User: The target is a DUF357 domain-containing protein from a Candidatus Aenigmatarchaeota archaeon.

Target sequence: MESELRKETEKWLGKIREEIREIEVLDKERDGMIENIRAYVKDCEYFLKGNDLIRAFESVIWAWSWIEILKELKIIRG

Starting nanobody, numbered sequentially along the chain: EVQLVESGGGLVRAGGSLRLSCAASLRGLRPRNYVIGWFRQDPGKEREFVAAIFLYPDGTSYPDSVKGRFTISKDNARNAVYLQMNNLKPEDTAVYYCAVLEVTAYSPRPYKYWGQGTQVTVSS

Backbone model:
Amino acid sequence: MESELRKETEKWLGKIREEIREIEVLDKERDGMIENIRAYVKDCEYFLKGNDLIRAFESVIWAWSWIEILKELKIIRG
Amino acid sequence: EVQLVESGGGLVRAGGSLRLSCAASLRGLRPRNYVIGWFRQDPGKEREFVAAIFLYPDGTSYPDSVKGRFTISKDNARNAVYLQMNNLKPEDTAVYYCAVLEVTAYSPRPYKYWGQGTQVTVSS
Repeated sequence: MESELRKETEKWLGKIREEIREIEVLDKERDGMIENIRAYVKDCEYFLKGNDLIRAFESVIWAWSWIEILKELKIIRG
Repeated sequence: EVQLVESGGGLVRAGGSLRLSCAASLRGLRPRNYVIGWFRQDPGKEREFVAAIFLYPDGTSYPDSVKGRFTISKDNARNAVYLQMNNLKPEDTAVYYCAVLEVTAYSPRPYKYWGQGTQVTVSS
């Protein structure tokens, strides 16, 4: 259980790191949203180091959900 | 529970204006966890993003096709979201949907809530 949650969290963290590297911001006035996403990714990294796997997982999923919203709204492309 | 009810659609001549309203009951949603927007759909096509209003950070966003002509706004006292559409063109003809996109901490895909839609027809 704990091993599987760590694996899943690290999988999403790897995915979101790649996604962020490829993001093209189409609406520059929304850069604050991108910075929020970066902050959530750092939260995931912080919680992983502290072995708080639930908060780590929640942080990266939250970040990814905002990425999907911004794509839907054509604010970013990736 | 989330309820979205659009109104204000109709027939207007090119160059005219319309104001769409969305009565938005967002009971159970935290204000920082969603964005409110308008989408439109031509028959046989995908829904197209038209306007969004964000609370955190505060702001709006529009695609180039409507930027400068359409304005989204929110009236918290009336629990309403509006889309002011000016200088309307025949290509703006569509069904317009009020939408809420909500983030969660347990799914990477945001929840989407849709109203029933309101028809806007722009004649030349």

Every structure and binding outcome here is predicted, not measured.

Weaker or stronger: the binder with V103Q/P108L?

Advisor: Much weaker, by prediction. In the starting design, our reference, CDR3 Val103 lies against the target's Trp62, Ser65, Trp66 and Ile69, and Pro108 against its Trp12, Ile61 and Trp64. The variant has no reliable pose. Glutamine may be too polar for its patch, or leucine may reshape the loop.

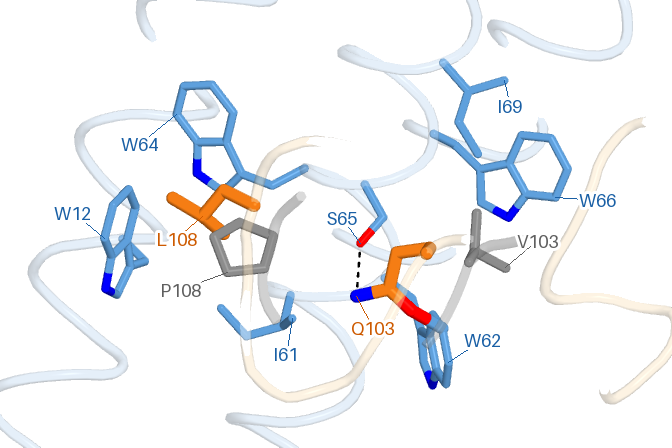
V103Q/P108L near target Trp12, Trp62, Trp64 and Trp66, with old side chains gray, new ones orange and target residues blue. Here and below, any dashes link polar atoms that lie close in one sampled model; the text goes by what most predictions agree on, which may be fewer bonds.

User: Does G59L/V103Y weaken or strengthen association with the target?

Advisor: It is predicted to weaken it greatly, leaving no convincing complex. CDR2 Gly59 only grazes target Arg30, but leucine could restrict its backbone. Tyrosine may be too bulky for Val103's place beside target Trp62 and Trp66.

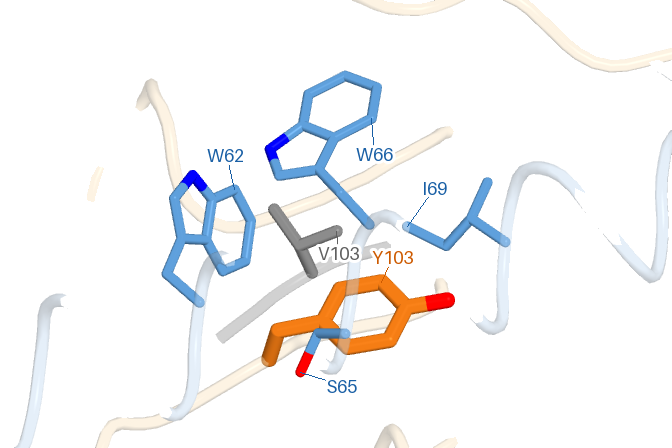
V103Y beside target Trp62, Ser65, Trp66 and Ile69.

User: How does binding shift, if at all, with Y56G/S61L/P108L?

Advisor: Predicted binding shifts sharply downward, and the pose becomes uncertain. In the reference, CDR2 Ser61 hydrogen-bonds to target Asp27 and touches Ile75; leucine's side chain cannot make that bond. The design also removes Tyr56's ring, which brushes target Met33 and Asn36, and replaces Pro108, so no single cause stands out.

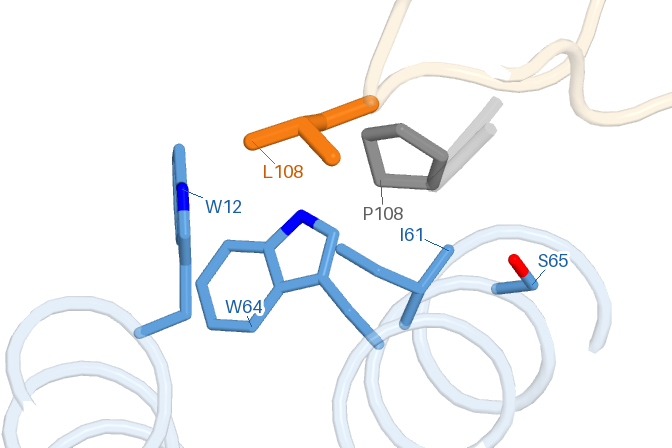
P108L beside target Trp12, Ile61, Trp64 and Ser65.

User: Can you tell me whether F54Q/Y106I improves or worsens binding?

Advisor: It worsens predicted binding severely, with no dependable pose. CDR2 Phe54 sits among the target's Arg30, Met33, Leu70, Leu73 and Ile75, a largely greasy surface that polar glutamine probably covers poorly. CDR3 Tyr106 only skims target Ile61, though its replacement may also matter.

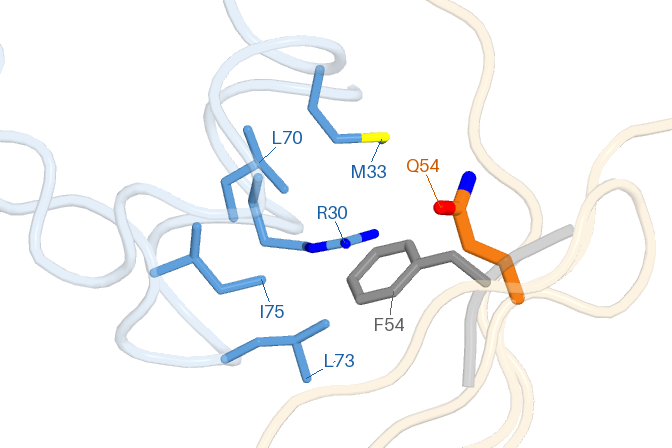
F54Q, laid onto the earlier design's pose, among target Arg30, Met33, Leu70, Leu73 and Ile75.

User: Weaker or stronger with S61K/P108G?

Advisor: Far weaker in the prediction, which cannot place the binder confidently. Lysine could in principle pair with target Asp27, but may be too long to stand in for Ser61. Glycine removes the Pro108 ring from beside target Trp12 and Trp64 and probably loosens CDR3.

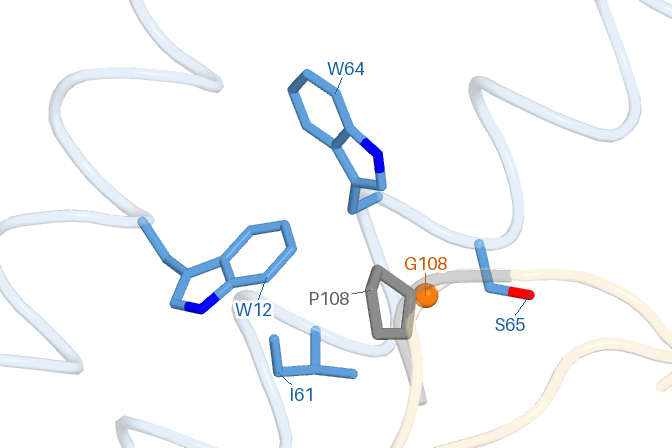
P108G beside target Trp12, Ile61, Trp64 and Ser65.

User: Does R32Y/T104I/P110G weaken or strengthen the association?

Advisor: It weakens the modelled association greatly, and no clear pose emerges. CDR3 Pro110 rests on target Glu68 and Ile69, and glycine offers less surface and rigidity. The other contacts are light: CDR1 Arg32 with target Trp66, and CDR3 Thr104 with target Ile61, Trp62 and Ser65. Any of the substitutions could contribute.

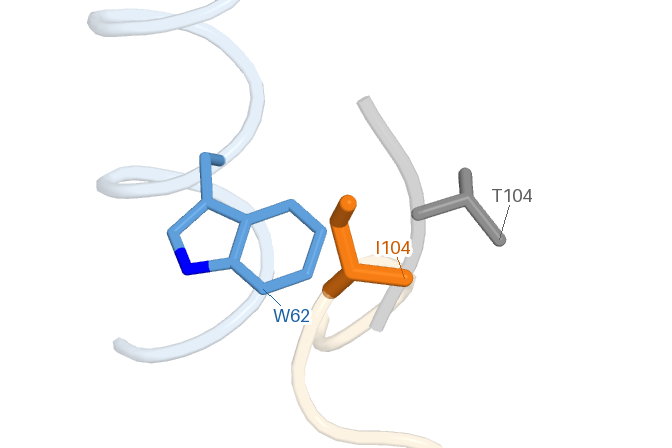
T104I, laid onto the earlier design's pose, beside target Trp62.

User: How does binding shift, if at all, with T104I/P110V?

Advisor: Steeply downward, as computed, without a trustworthy pose. Valine keeps position 110 nonpolar, which should suit target Ile69, but lacks proline's backbone constraint. That may be the problem, although T104I is shared with the previous design and could explain both results.

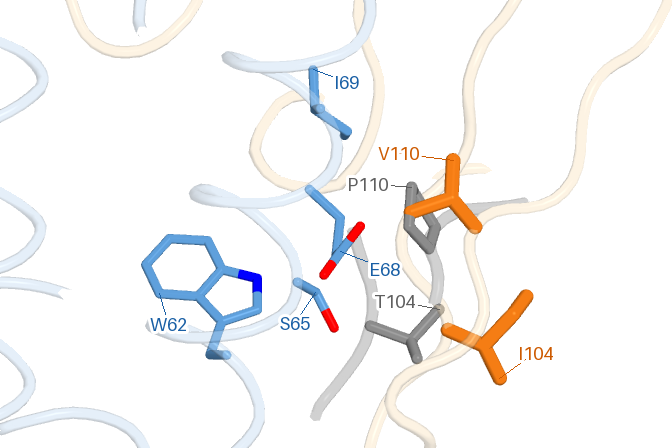
T104I/P110V near target Trp62, Ser65, Glu68 and Ile69.

User: Does S107Y/P110Q improve or worsen binding?

Advisor: It worsens expected binding greatly, leaving the placement unresolved. CDR3 Ser107 lightly touches target Ile61 and Ser65, where tyrosine might crowd the helix. Glutamine meanwhile replaces Pro110's compact ring against target Glu68 and Ile69 with a flexible polar chain.

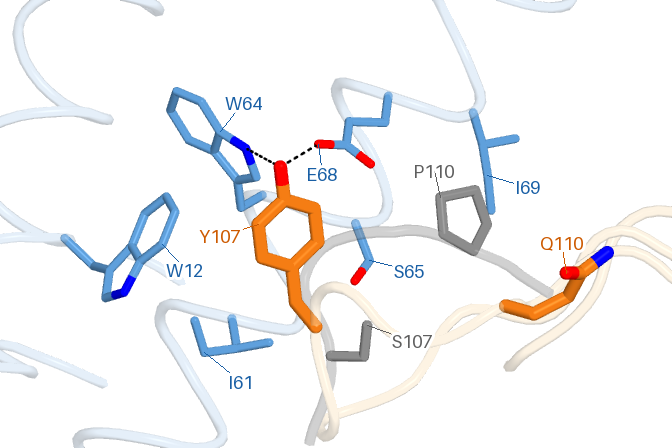
S107Y/P110Q near target Ile61, Ser65, Glu68 and Ile69.

User: Weaker or stronger: the binder with L29F/D58Q/L101F?

Advisor: Stronger, by prediction, and this design becomes the reference. CDR3 Phe101 meets the same target residues as leucine, Ile69, Glu72 and Leu73, and its broader ring may cover them better. CDR1 position 29 has no steady target contact either way, and CDR2 position 58 still just grazes target Arg30. Phe101 is a plausible source of the gain, but is not isolated.

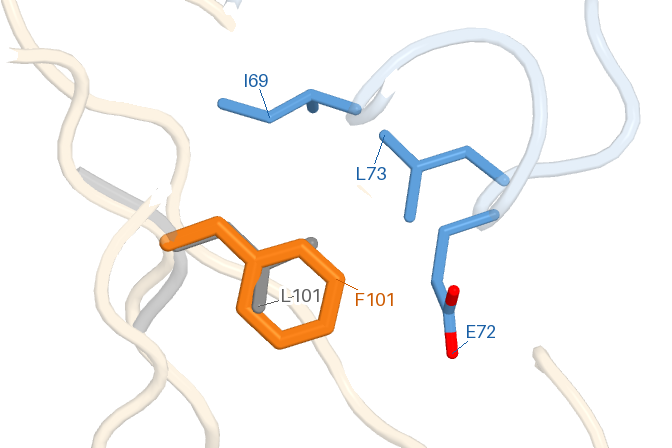
L101F beside target Ile69, Glu72 and Leu73.

User: Does Y34R/F101M/T104W weaken or strengthen the association?

Advisor: It is predicted to weaken it drastically, with no credible pose. Flexible methionine replaces the ring against target Ile69 and Leu73, and arginine adds charge where CDR1 Tyr34 brushes target Trp66. Tryptophan may also overfill Thr104's space along the target helix.

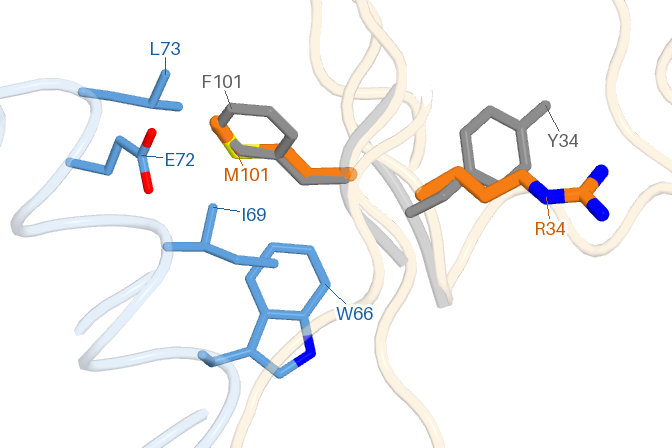
Y34R/F101M near target Trp66, Ile69, Glu72 and Leu73.

User: How does binding shift, if at all, with T60H/F101E/P108L?

Advisor: Modelled binding shifts far downward, and the pose is unreliable. Replacing Phe101 with glutamate puts negative charge beside target Glu72 and nonpolar Ile69 and Leu73, a likely mismatch. Pro108 is lost too. CDR2 Thr60 has a backbone hydrogen bond with target Arg30, so histidine's effect is harder to judge.

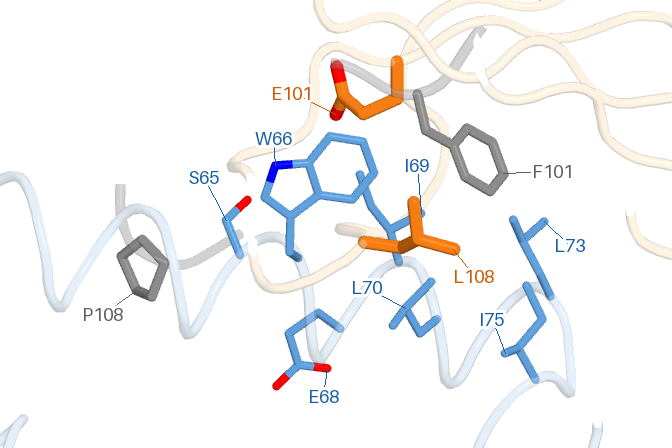
F101E/P108L, laid onto the earlier design's pose, with target Trp66, Glu68, Ile69 and Leu73.

User: Can you tell me whether P108W/K112R improves or worsens binding?

Advisor: It worsens predicted binding. Trp108 keeps proline's contacts with target Trp12 and Trp64 and adds Ile61 and Glu68. CDR3 Arg112 preserves lysine's salt bridge to target Glu72 and also lies against that residue. These added contacts do not explain the decline; perhaps proline's control of loop shape matters more.

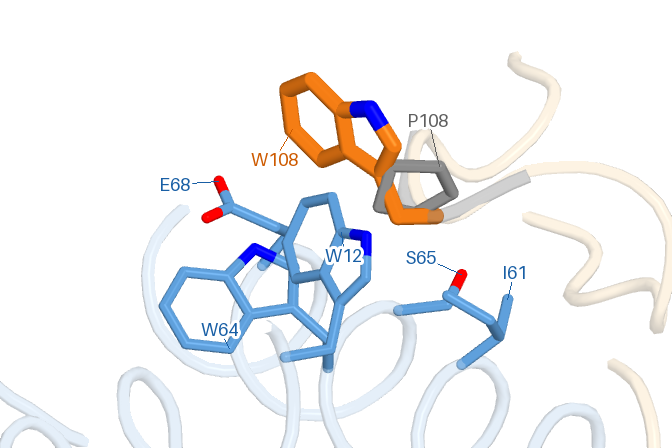
P108W beside target Trp12, Ile61, Trp64 and Glu68.

User: Weaker or stronger with V103P/A105Y?

Advisor: Stronger, as modelled, making this the reference. Pro103 retains valine's contacts with target Trp62, Ser65, Trp66 and Ile69. CDR3 Tyr105 meets target Glu58 and Trp62 as alanine does, but offers an aromatic face, and binder Thr104 gains a backbone hydrogen bond with target Ser65. Either the larger ring or a reseated loop could help.

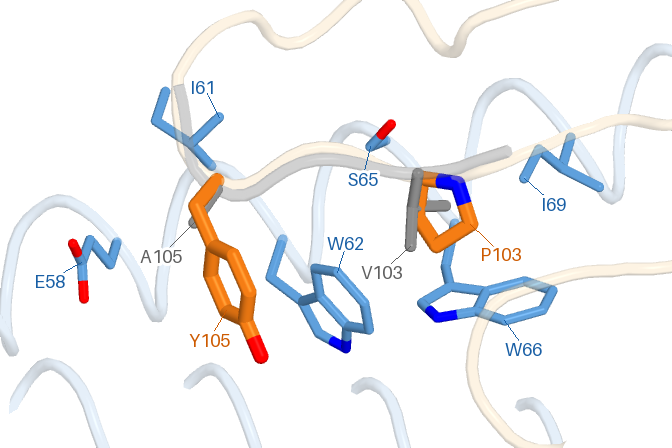
V103P/A105Y near target Glu58, Trp62, Ser65 and Trp66.

User: Does F101Y/P108S weaken or strengthen the association?

Advisor: It weakens the computed association. Tyr101 keeps phenylalanine's contacts and adds a hydrogen bond to target Glu72, while Ser108 still touches target Trp12 and Trp64. Elsewhere, binder Val35 gains target Trp66 and Ile69, and binder Phe54 loses target Leu70. Serine may suit the tryptophans less than proline does, or burying tyrosine's hydroxyl may cost more than its bond returns.

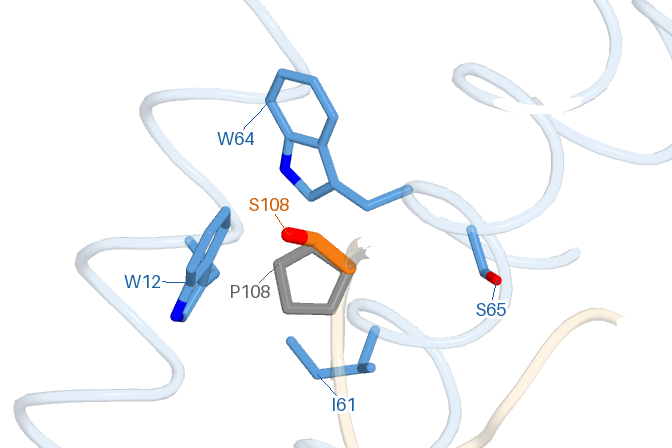
P108S beside target Trp12, Ile61, Trp64 and Ser65.

User: How does binding shift, if at all, with L55M/P103V?

Advisor: Predicted binding shifts upward, and this design becomes the reference. The restored Val103 touches target Trp62, Ser65 and Trp66, without proline's Ile69 contact. CDR2 position 55 has no steady target contact before or after.

In CDR1, Arg32 gains a backbone hydrogen bond with target Trp66, Val35 reaches that same tryptophan, and Asn33 trades packing for a hydrogen bond to target Trp62. Binder Phe49 loses target Lys74, and binder Ala52 loses target Leu73. This suggests a resettled interface, which either substitution could cause.

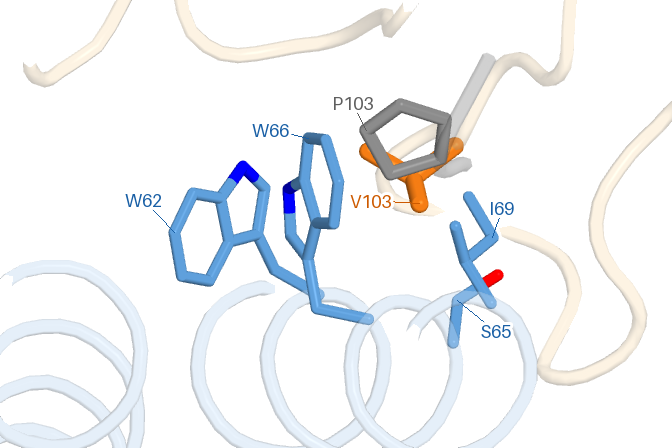
P103V beside target Trp62, Ser65, Trp66 and Ile69.

User: Does Y56I/G59K/K112E improve or worsen binding?

Advisor: It worsens expected binding severely, with no secure pose. Tyr56 now rests against target Asn36 and Trp62, with a backbone hydrogen bond to the former, and isoleucine may not reproduce that fit. The other substitutions risk repulsion: Lys59 would be near target Arg30, and Glu112 would face target Glu72 in place of a salt bridge.

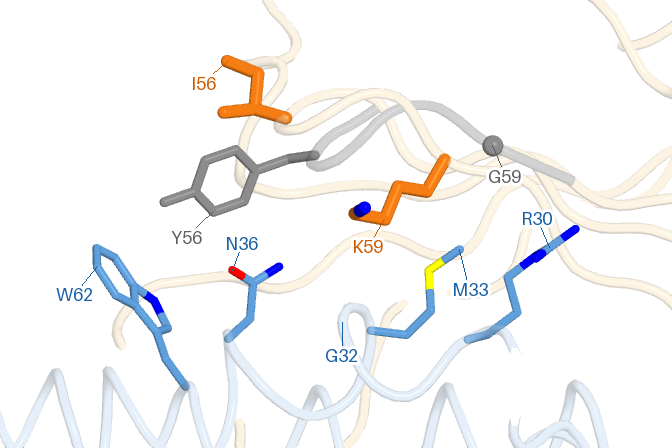
Y56I/G59K near target Arg30, Met33, Asn36 and Trp62.

User: Weaker or stronger: the binder with N33S/S61A/V103E?

Advisor: Much weaker, by prediction, and its placement is uncertain. Serine may be too short to keep Asn33's hydrogen bond to target Trp62, and alanine lacks the Ser61 hydroxyl for target Asp27. Glutamate at 103 would probably bury charge beside target Trp62 and Trp66.

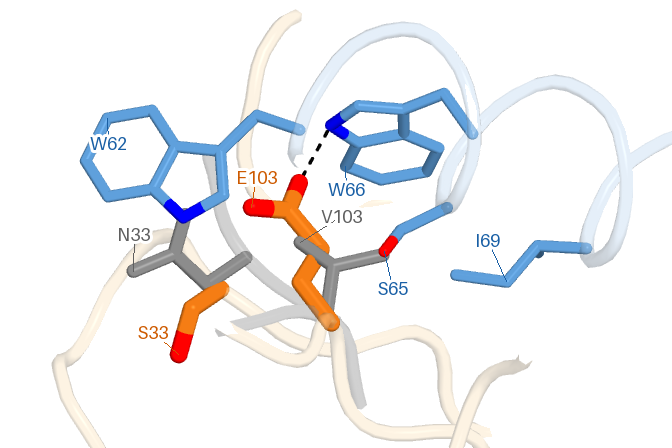
N33S/V103E near target Trp62, Ser65, Trp66 and Ile69.

User: Which design is best overall?

Advisor: The one carrying L29F/L55M/D58Q/L101F/A105Y, with position 103 back at valine. It has a confidently modelled interface and is predicted to bind far better than the start.

Its sequence: EVQLVESGGGLVRAGGSLRLSCAASLRGFRPRNYVIGWFRQDPGKEREFVAAIFMYPQGTSYPDSVKGRFTISKDNARNAVYLQMNNLKPEDTAVYYCAVFEVTYYSPRPYKYWGQGTQVTVSS

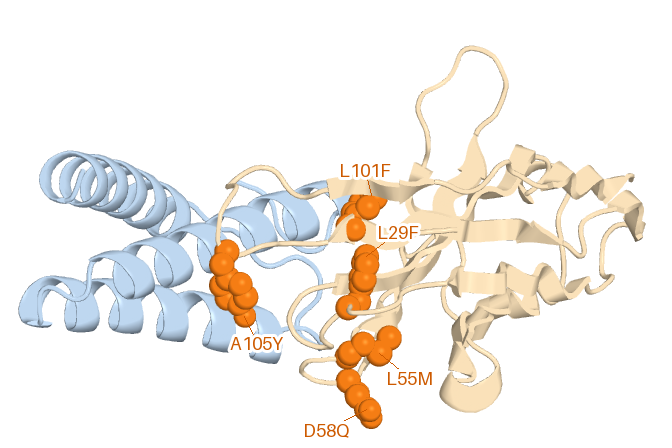
The whole final complex, with the target pale blue, the binder pale orange and side chains that differ from the start as orange spheres.

User: What does this target want from a binder?

Advisor: The predictions favor nonpolar and aromatic cover for its helices. Binder Phe54 and Phe101, supported by Val35 and framework Phe39 and Phe49, surround target Leu73. Binder Tyr56 and Tyr105 meet target Trp62, beside a compact valine or proline at binder position 103. Prolines are favored at 108, against target Trp12 and Trp64, and at 110, against target Glu68 and Ile69.

Around that core, the predictions favor matched polar partners: Ser61 for target Asp27, Lys112 for target Glu72, Asn33 for target Trp62 and Arg32 for target Tyr40.

They disfavor designs with polar or bulky residues at 103, glutamine at 54, larger residues at 104, acidic residues facing target Glu72, or replacements for Ser61, Pro108 or Pro110. Because the substitutions come in groups, each preference is an inference, and extra contacts alone do not ensure stronger predicted binding.